Tuning a minibinder against sulfiredoxin

The starting design was an 87-residue helical minibinder that laid its first helix across sulfiredoxin from Panarthropoda (the target sequence may cover just one domain).

Target: MLKTSRLIYLSRRMTSIHAGNITEVHEMPFSEIIRPFKPELDEKKVKSLMKTLSDPETADQVPPIDVLWITGREGGNYYYSFGGCHRYTAHQRLKSEFVKVKLVKSTVQDLRCYLGSSTPDLK

Starting binder: QSEALLEEIAEDIVERLLVFAQIDLGKAKKEFPDLSKEEKKEIEEELLKMAIEDLIKDAREHGISEKQIKEMVKKLVKRFKKYLKKQ

Backbone model:
Amino acid sequence: MLKTSRLIYLSRRMTSIHAGNITEVHEMPFSEIIRPFKPELDEKKVKSLMKTLSDPETADQVPPIDVLWITGREGGNYYYSFGGCHRYTAHQRLKSEFVKVKLVKSTVQDLRCYLGSSTPDLK
Amino acid sequence: QSEALLEEIAEDIVERLLVFAQIDLGKAKKEFPDLSKEEKKEIEEELLKMAIEDLIKDAREHGISEKQIKEMVKKLVKRFKKYLKKQ
Repeated sequence: MLKTSRLIYLSRRMTSIHAGNITEVHEMPFSEIIRPFKPELDEKKVKSLMKTLSDPETADQVPPIDVLWITGREGGNYYYSFGGCHRYTAHQRLKSEFVKVKLVKSTVQDLRCYLGSSTPDLK
Repeated sequence: QSEALLEEIAEDIVERLLVFAQIDLGKAKKEFPDLSKEEKKEIEEELLKMAIEDLIKDAREHGISEKQIKEMVKKLVKRFKKYLKKQ
């Protein structure tokens, strides 16, 4: 199918939108992360990740957890996690105070992809 | 274990890039509310292409085998197309 000038513009715009979702690795308080869904866990994976995280020689090999950073309509900050349930659970059991995250600047509309009609009014 | 870590990294990459593609599609629909059916299909195809390219790059940076990368791409494509049918 031939691309029109409008589709070429849209394609370039999509590249810009996609790049804007990628952000730097940060450390944040574990307690600030909201996980609305019940995890499905493989206990062997959780225990293996706990060992990796506990050893300073290997801890950096565990990738940061993806966190949607959402600014509410009155400027509040909210941090939602949907992926990485084994890493999240490993940190939870280790009682980590801070965790490595990759913050993805997002909106309440983006959050609706996960929560649908259950999306709360984030202030 | 090394195997458990690589499996977690692989799933993380697929899940993350699926999320990004879904969010980007939502943003595109909001920014361009008057898209034709053909334009919507072209955007969906472009977003999937971008996600696959990023998946391959990220997976290679983590040392994931080419065999496993092919399986990751299949999962990403299948899951994104399932999401599109629900739209």

Every structure and outcome here came from computation, and none from an experiment.

At one end of that helix, binder E7, E8 and D12 formed salt bridges with target K45 and R87, while binder L5 and I9 rested on target Q61 to P63. Further along, binder V19 met target Y114, binder F20 lay against target H18 and V104, and binder K27 paired with target D110. The following loop and second helix reached the target's N-terminal stretch. Each step mutated the working design, meaning the best one so far.

1. With L35I, in the loop after helix 1, the binder was predicted to bind about the same. Leucine and isoleucine both only grazed target R6, so moving the branch point offered little. The binder shifted and lost contacts with target H18 and M1, at no evident cost. L35 stayed.

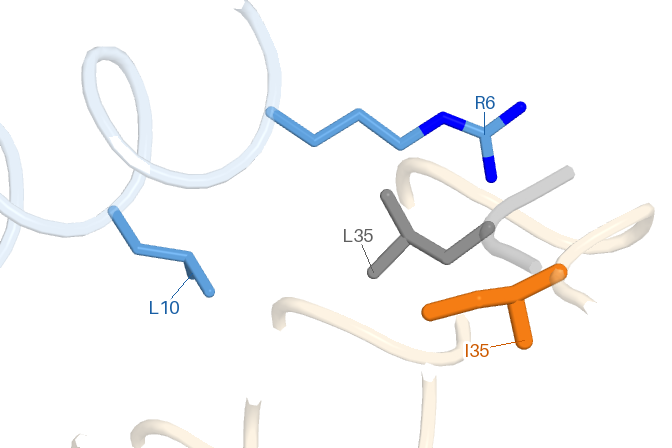
L35I near target R6 and L10, with the old side chain gray, the new one orange and target residues blue, as in all the close-ups. In every panel, a dashed line is a polar contact in that particular model; the text follows the consensus of the predictions, so the two can differ.

2. When E39N and I43E went into helix 2, predicted binding held steady. Binder N39 gave up the glutamate's salt bridge to target R6, while E43 replaced a glancing contact with target L10 by hydrogen bonds to target S5, including its backbone. Gain and loss may have cancelled as the binder repositioned. Neither mutation was kept.

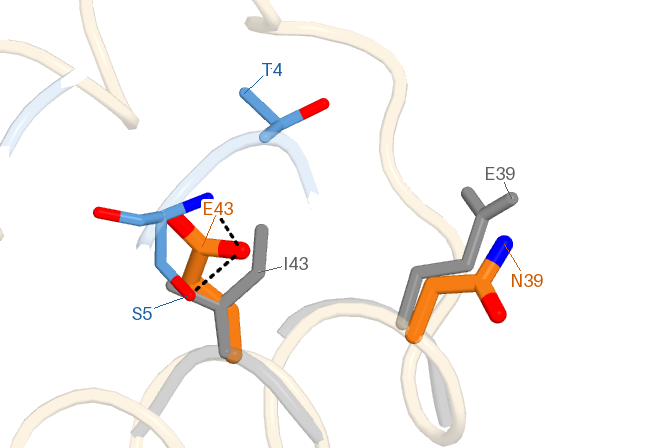
I43E and E39N near target T4 and S5, with the old binder laid onto the new pose.

3. The loop variant D34N behaved in the model as the working design's equal. Removing the charge broke a salt bridge to target R6, and the asparagine found no lasting partner. That suggested the bridge was worth little, as is common for exposed ion pairs. The mutation was dropped.

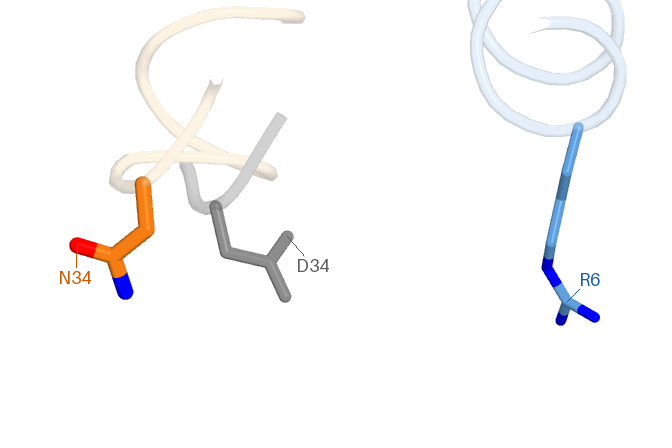
D34N beside target R6.

4. The binder with E42I, in helix 2, matched the working design in the prediction. The glutamate had leaned on target M1, whereas the isoleucine only brushed target L7, probably burying too little surface to matter. A new salt bridge between binder E11 and target K45 brought no net gain either. E42 stayed.

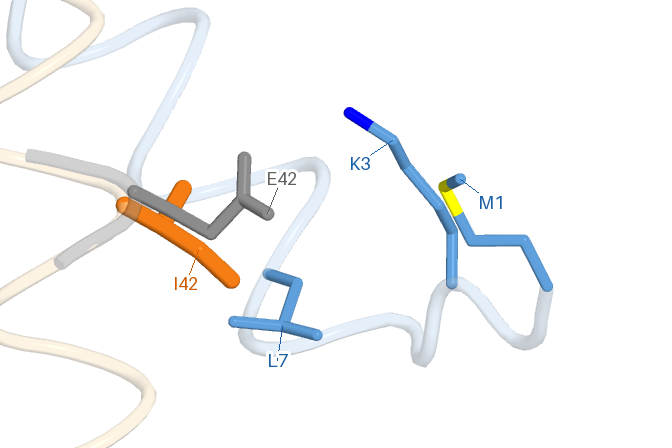
E42I with target M1, K3 and L7.

5. After E39L and D54E, both in helix 2, predicted affinity fell. Binder E39 had paired with target R6 and D54 had touched target H18, but the variant could not be placed reliably, so its contacts offered no explanation. Step 2 had tolerated losing the same bridge, which hinted at the leucine itself or the longer acid at 54. Both were discarded.

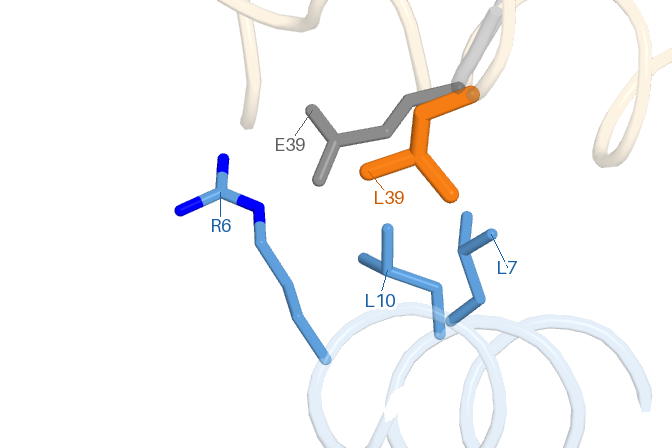
E39L near target R6, L7 and L10, with the variant laid onto the earlier design's pose.

6. E15M with K27R, both in helix 1, was predicted to enhance affinity. Binder E15 had hardly reached target G83 and G84, while methionine settled against target F82 and G83, a plausible fit for a flexible, nonpolar chain. Binder R27 kept the lysine's salt bridge to target D110 but not its contact with target I17, and binder E8 gained a bridge to target K45. The methionine looked the likelier contributor, though neither mutation was tested alone. Both entered the working design.

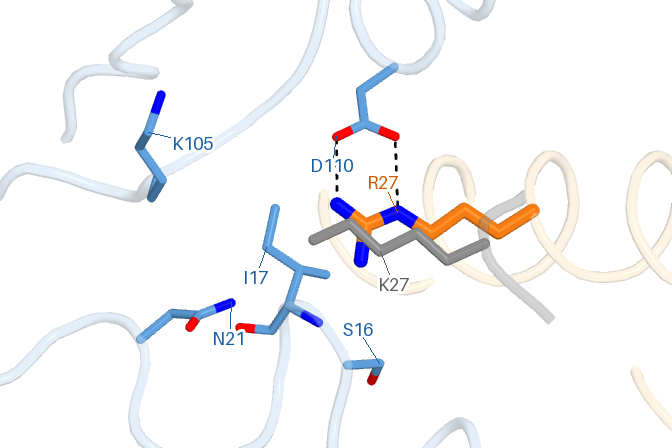
K27R among target S16, I17 and D110.

7. Here's how K30R came out: the model had it binding better. Near the end of helix 1, the lysine had just skimmed target Q109. Arginine lay against that residue and formed a salt bridge with target D110, probably thanks to its longer reach and broad guanidinium group. The binder moved and its F32 left target Y9, but R30 was carried forward.

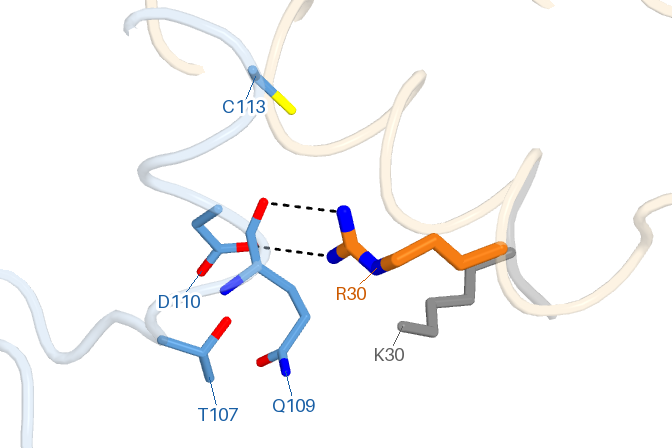
K30R with target Q109 and D110.

8. When L47M was introduced into helix 2, computed binding was essentially unchanged. The leucine had no consistent target contact by this point, and methionine reached target Y9. Methionine often sits well against aromatic rings, but this peripheral contact apparently added little. L47 stayed.

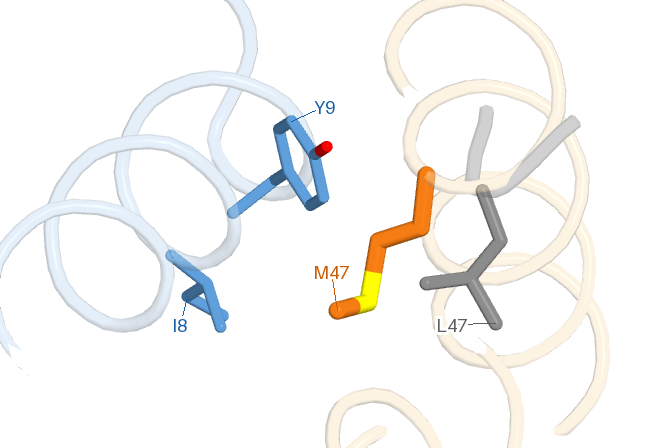
L47M near target I8 and Y9.

9. The helix 1 variant carrying V19F and I23N was modelled as an equivalent binder. Binder F19 still touched target Y114, but the backbone hydrogen bond seen with valine was gone. Binder N23 stayed against target D110 and lost the isoleucine's contact with Y114. New polar links from binder E11 to target G84 and R87 may have made up the difference. Neither mutation was kept.

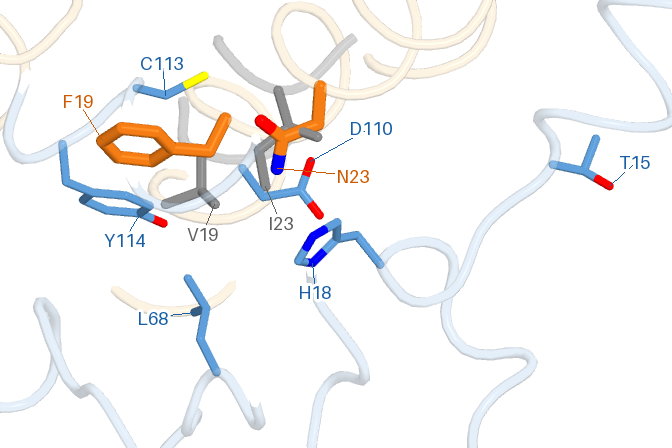
I23N and V19F near target D110, C113 and Y114.

10. The binder with I23K and R30Q, both in helix 1, came out level with the working design in predicted affinity. Binder Q30 lost the arginine's hold on target Q109 and D110, while K23 picked up a salt bridge to D110. The positive charge had in effect moved along the helix, which may have cushioned the loss. The binder also shifted, giving up contacts with target Y114 and I17, and the pair was dropped.

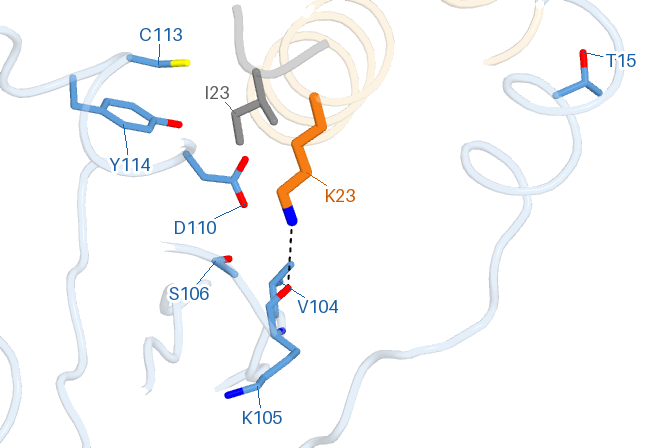
I23K near target S106, D110 and Y114.

11. After F20R, in the middle of helix 1, predicted affinity dropped sharply. The phenyl ring had covered target I17 and H18. Arginine kept H18 but left I17 for target N21, and the displaced binder lost its links to target K45 and its backbone hydrogen bond to target Y114. The likely reading was that this spot needed a nonpolar surface, which a charged side chain could not supply. F20 stayed.

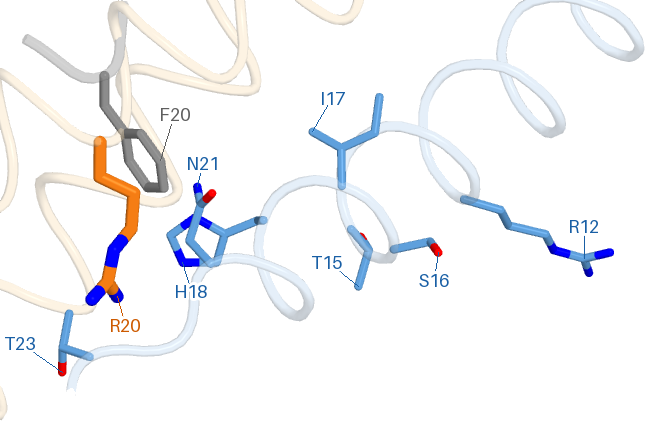
F20R among target I17, H18 and N21.

12. L17E, in helix 1, was predicted to improve affinity over the working design. The leucine had made no steady contact and the glutamate only grazed target H18, so direct contacts did not explain the gain. The binder did resettle: its E8 traded a bridge to target K45 for a hydrogen bond to target H86, and its R27 bonded to the backbone of target S16. Binder R16 lost its bridge to target D66 but also moved away from the like charge of target K102. The benefit was probably indirect, and E17 was carried forward.

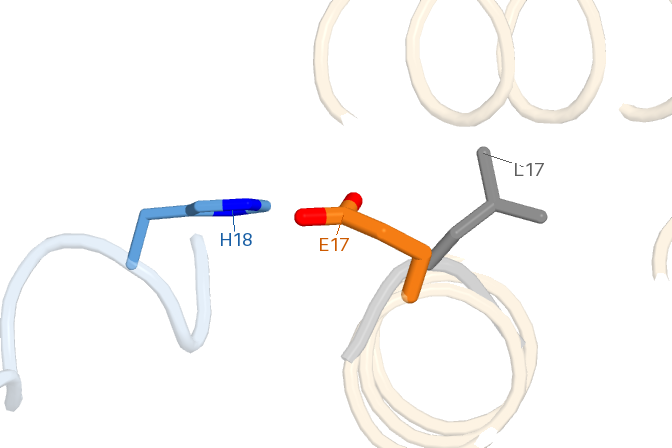
L17E beside target H18.

13. As for R27Y in helix 1, the model had it binding far worse. The arginine had been hydrogen bonding to the backbone of target T15 and S16, lying against target I17 and pairing with target D110. Tyrosine kept I17 and bonded to target R13, but offered neither the charge nor the multiple donors. As the binder moved, its F20 and I23 also came off I17, so the arginine had probably been holding this whole region in register. R27 stayed.

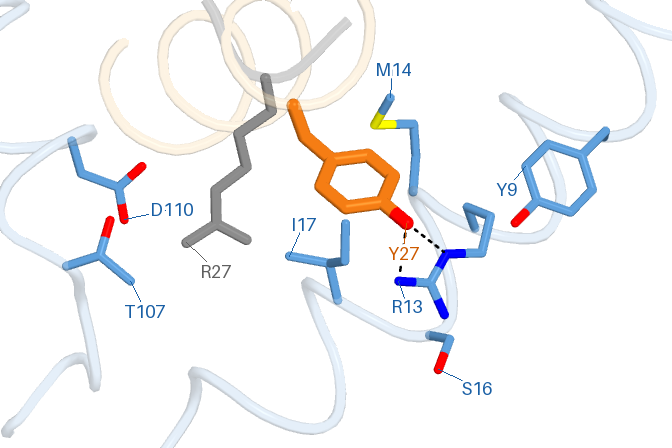
R27Y with target R13, S16, I17 and D110.

14. When E17Y and F20Q went into helix 1, predicted binding declined steeply. Binder Y17 had no stable partner, and Q20 still touched target I17 and H18 but lost the ring's contact with target V104. Binder D24 also lost its hydrogen bonds to target S16 and I17. A second polar replacement for F20 fitted the lesson of step 11, though undoing E17 could have contributed too. Both were rejected.

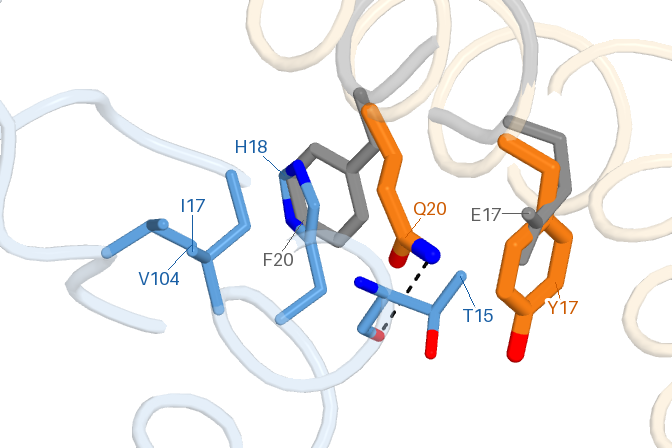
F20Q and E17Y near target I17, H18 and V104.

15. The helix 1 variant with I23H and R30L behaved as a badly compromised binder in the prediction. Binder I23 had nestled among target I17, L68, D110 and Y114, and R30 had engaged target Q109 and D110. No dependable placement emerged, so the new contacts were unknown. Unlike step 10, this pair removed R30 without supplying a reliable positive charge in its place, though histidine may also have fitted poorly. Neither was kept.

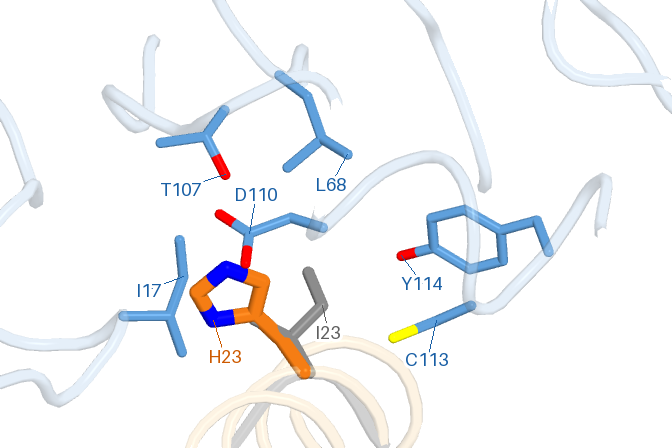
I23H near target I17, L68, D110 and Y114, with the variant laid onto the earlier design's pose.

16. The binder with Q22M in helix 1 and Y83W in helix 3 was predicted to outbind the working design. Both original residues had only skirted the target around C113. Binder M22 now lay against the ring of target Y114, and W83 hydrogen bonded to the backbone of target C113, presumably through its indole NH. Either contact could have helped, and both mutations were carried forward.

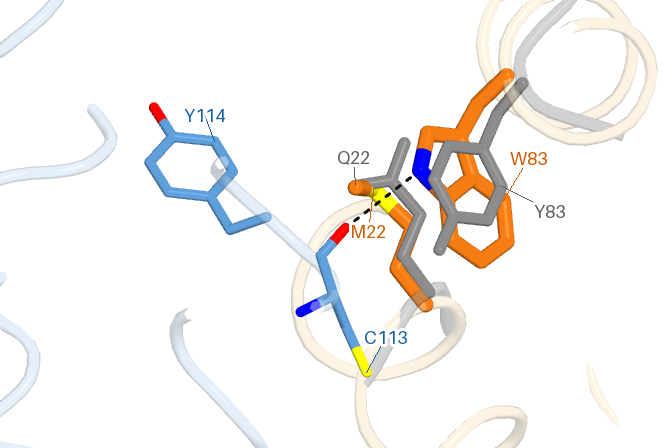
Q22M and Y83W with target C113 and Y114.

17. After E46I, in helix 2, computed affinity was on a par with the working design's. Neither side chain held a steady target contact, so the isoleucine likely had nothing to bury itself against. A distant hydrogen bond from binder Q1 to target T52 disappeared without apparent effect. E46 stayed.

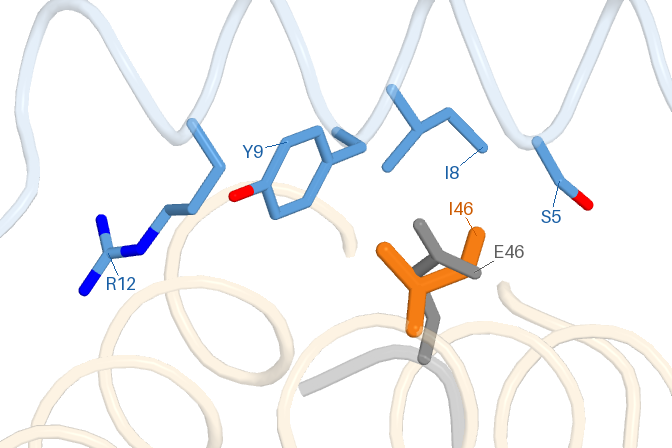
E46I near target S5, I8, Y9 and R12.

The best design was the one from step 16, carrying E15M, L17E, Q22M, K27R, K30R and Y83W. It was predicted to bind far better than the start, with a confidently modelled interface.

Final binder: QSEALLEEIAEDIVMRELVFAMIDLGRAKREFPDLSKEEKKEIEEELLKMAIEDLIKDAREHGISEKQIKEMVKKLVKRFKKWLKKQ

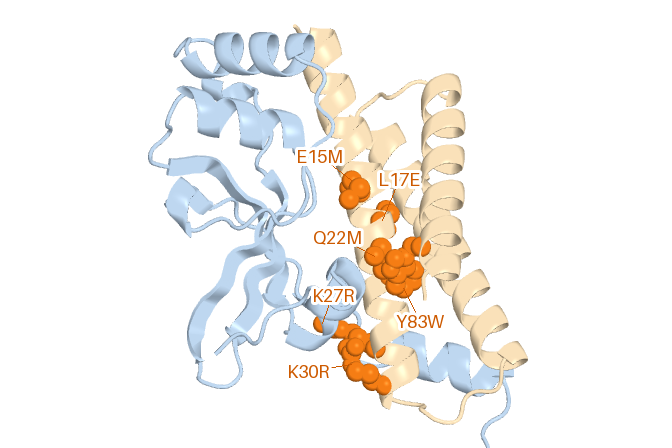
The final complex, with the target pale blue, the binder pale orange and the side chains that differ from the start as orange spheres.

For this target, the predictions favored an interface carried by helix 1, with a nonpolar middle. That meant binder F20 against target I17, H18 and V104, and binder M15, V19 and M22 over target F82 and Y114. Binder I23 sat between target I17, L68 and D110, though asparagine and lysine were tolerated there in paired mutations.

Charges flanked that middle. Binder R27 and R30 both paired with target D110, and R27 also donated hydrogen bonds to the backbone of target T15 and S16. At the other end, binder E7, E8 and D12 faced target K45 and R87, although those acids were never mutated. Glutamate was favored over leucine at binder position 17, and W83 supplied a donor for the backbone of target C113.

The predictions argued against polar or charged residues at binder position 20, tyrosine at 27, and giving up R30 without another positive charge near target D110. Mutations in the loop and helix 2, toward the target's N-terminal stretch, brought no predicted gain.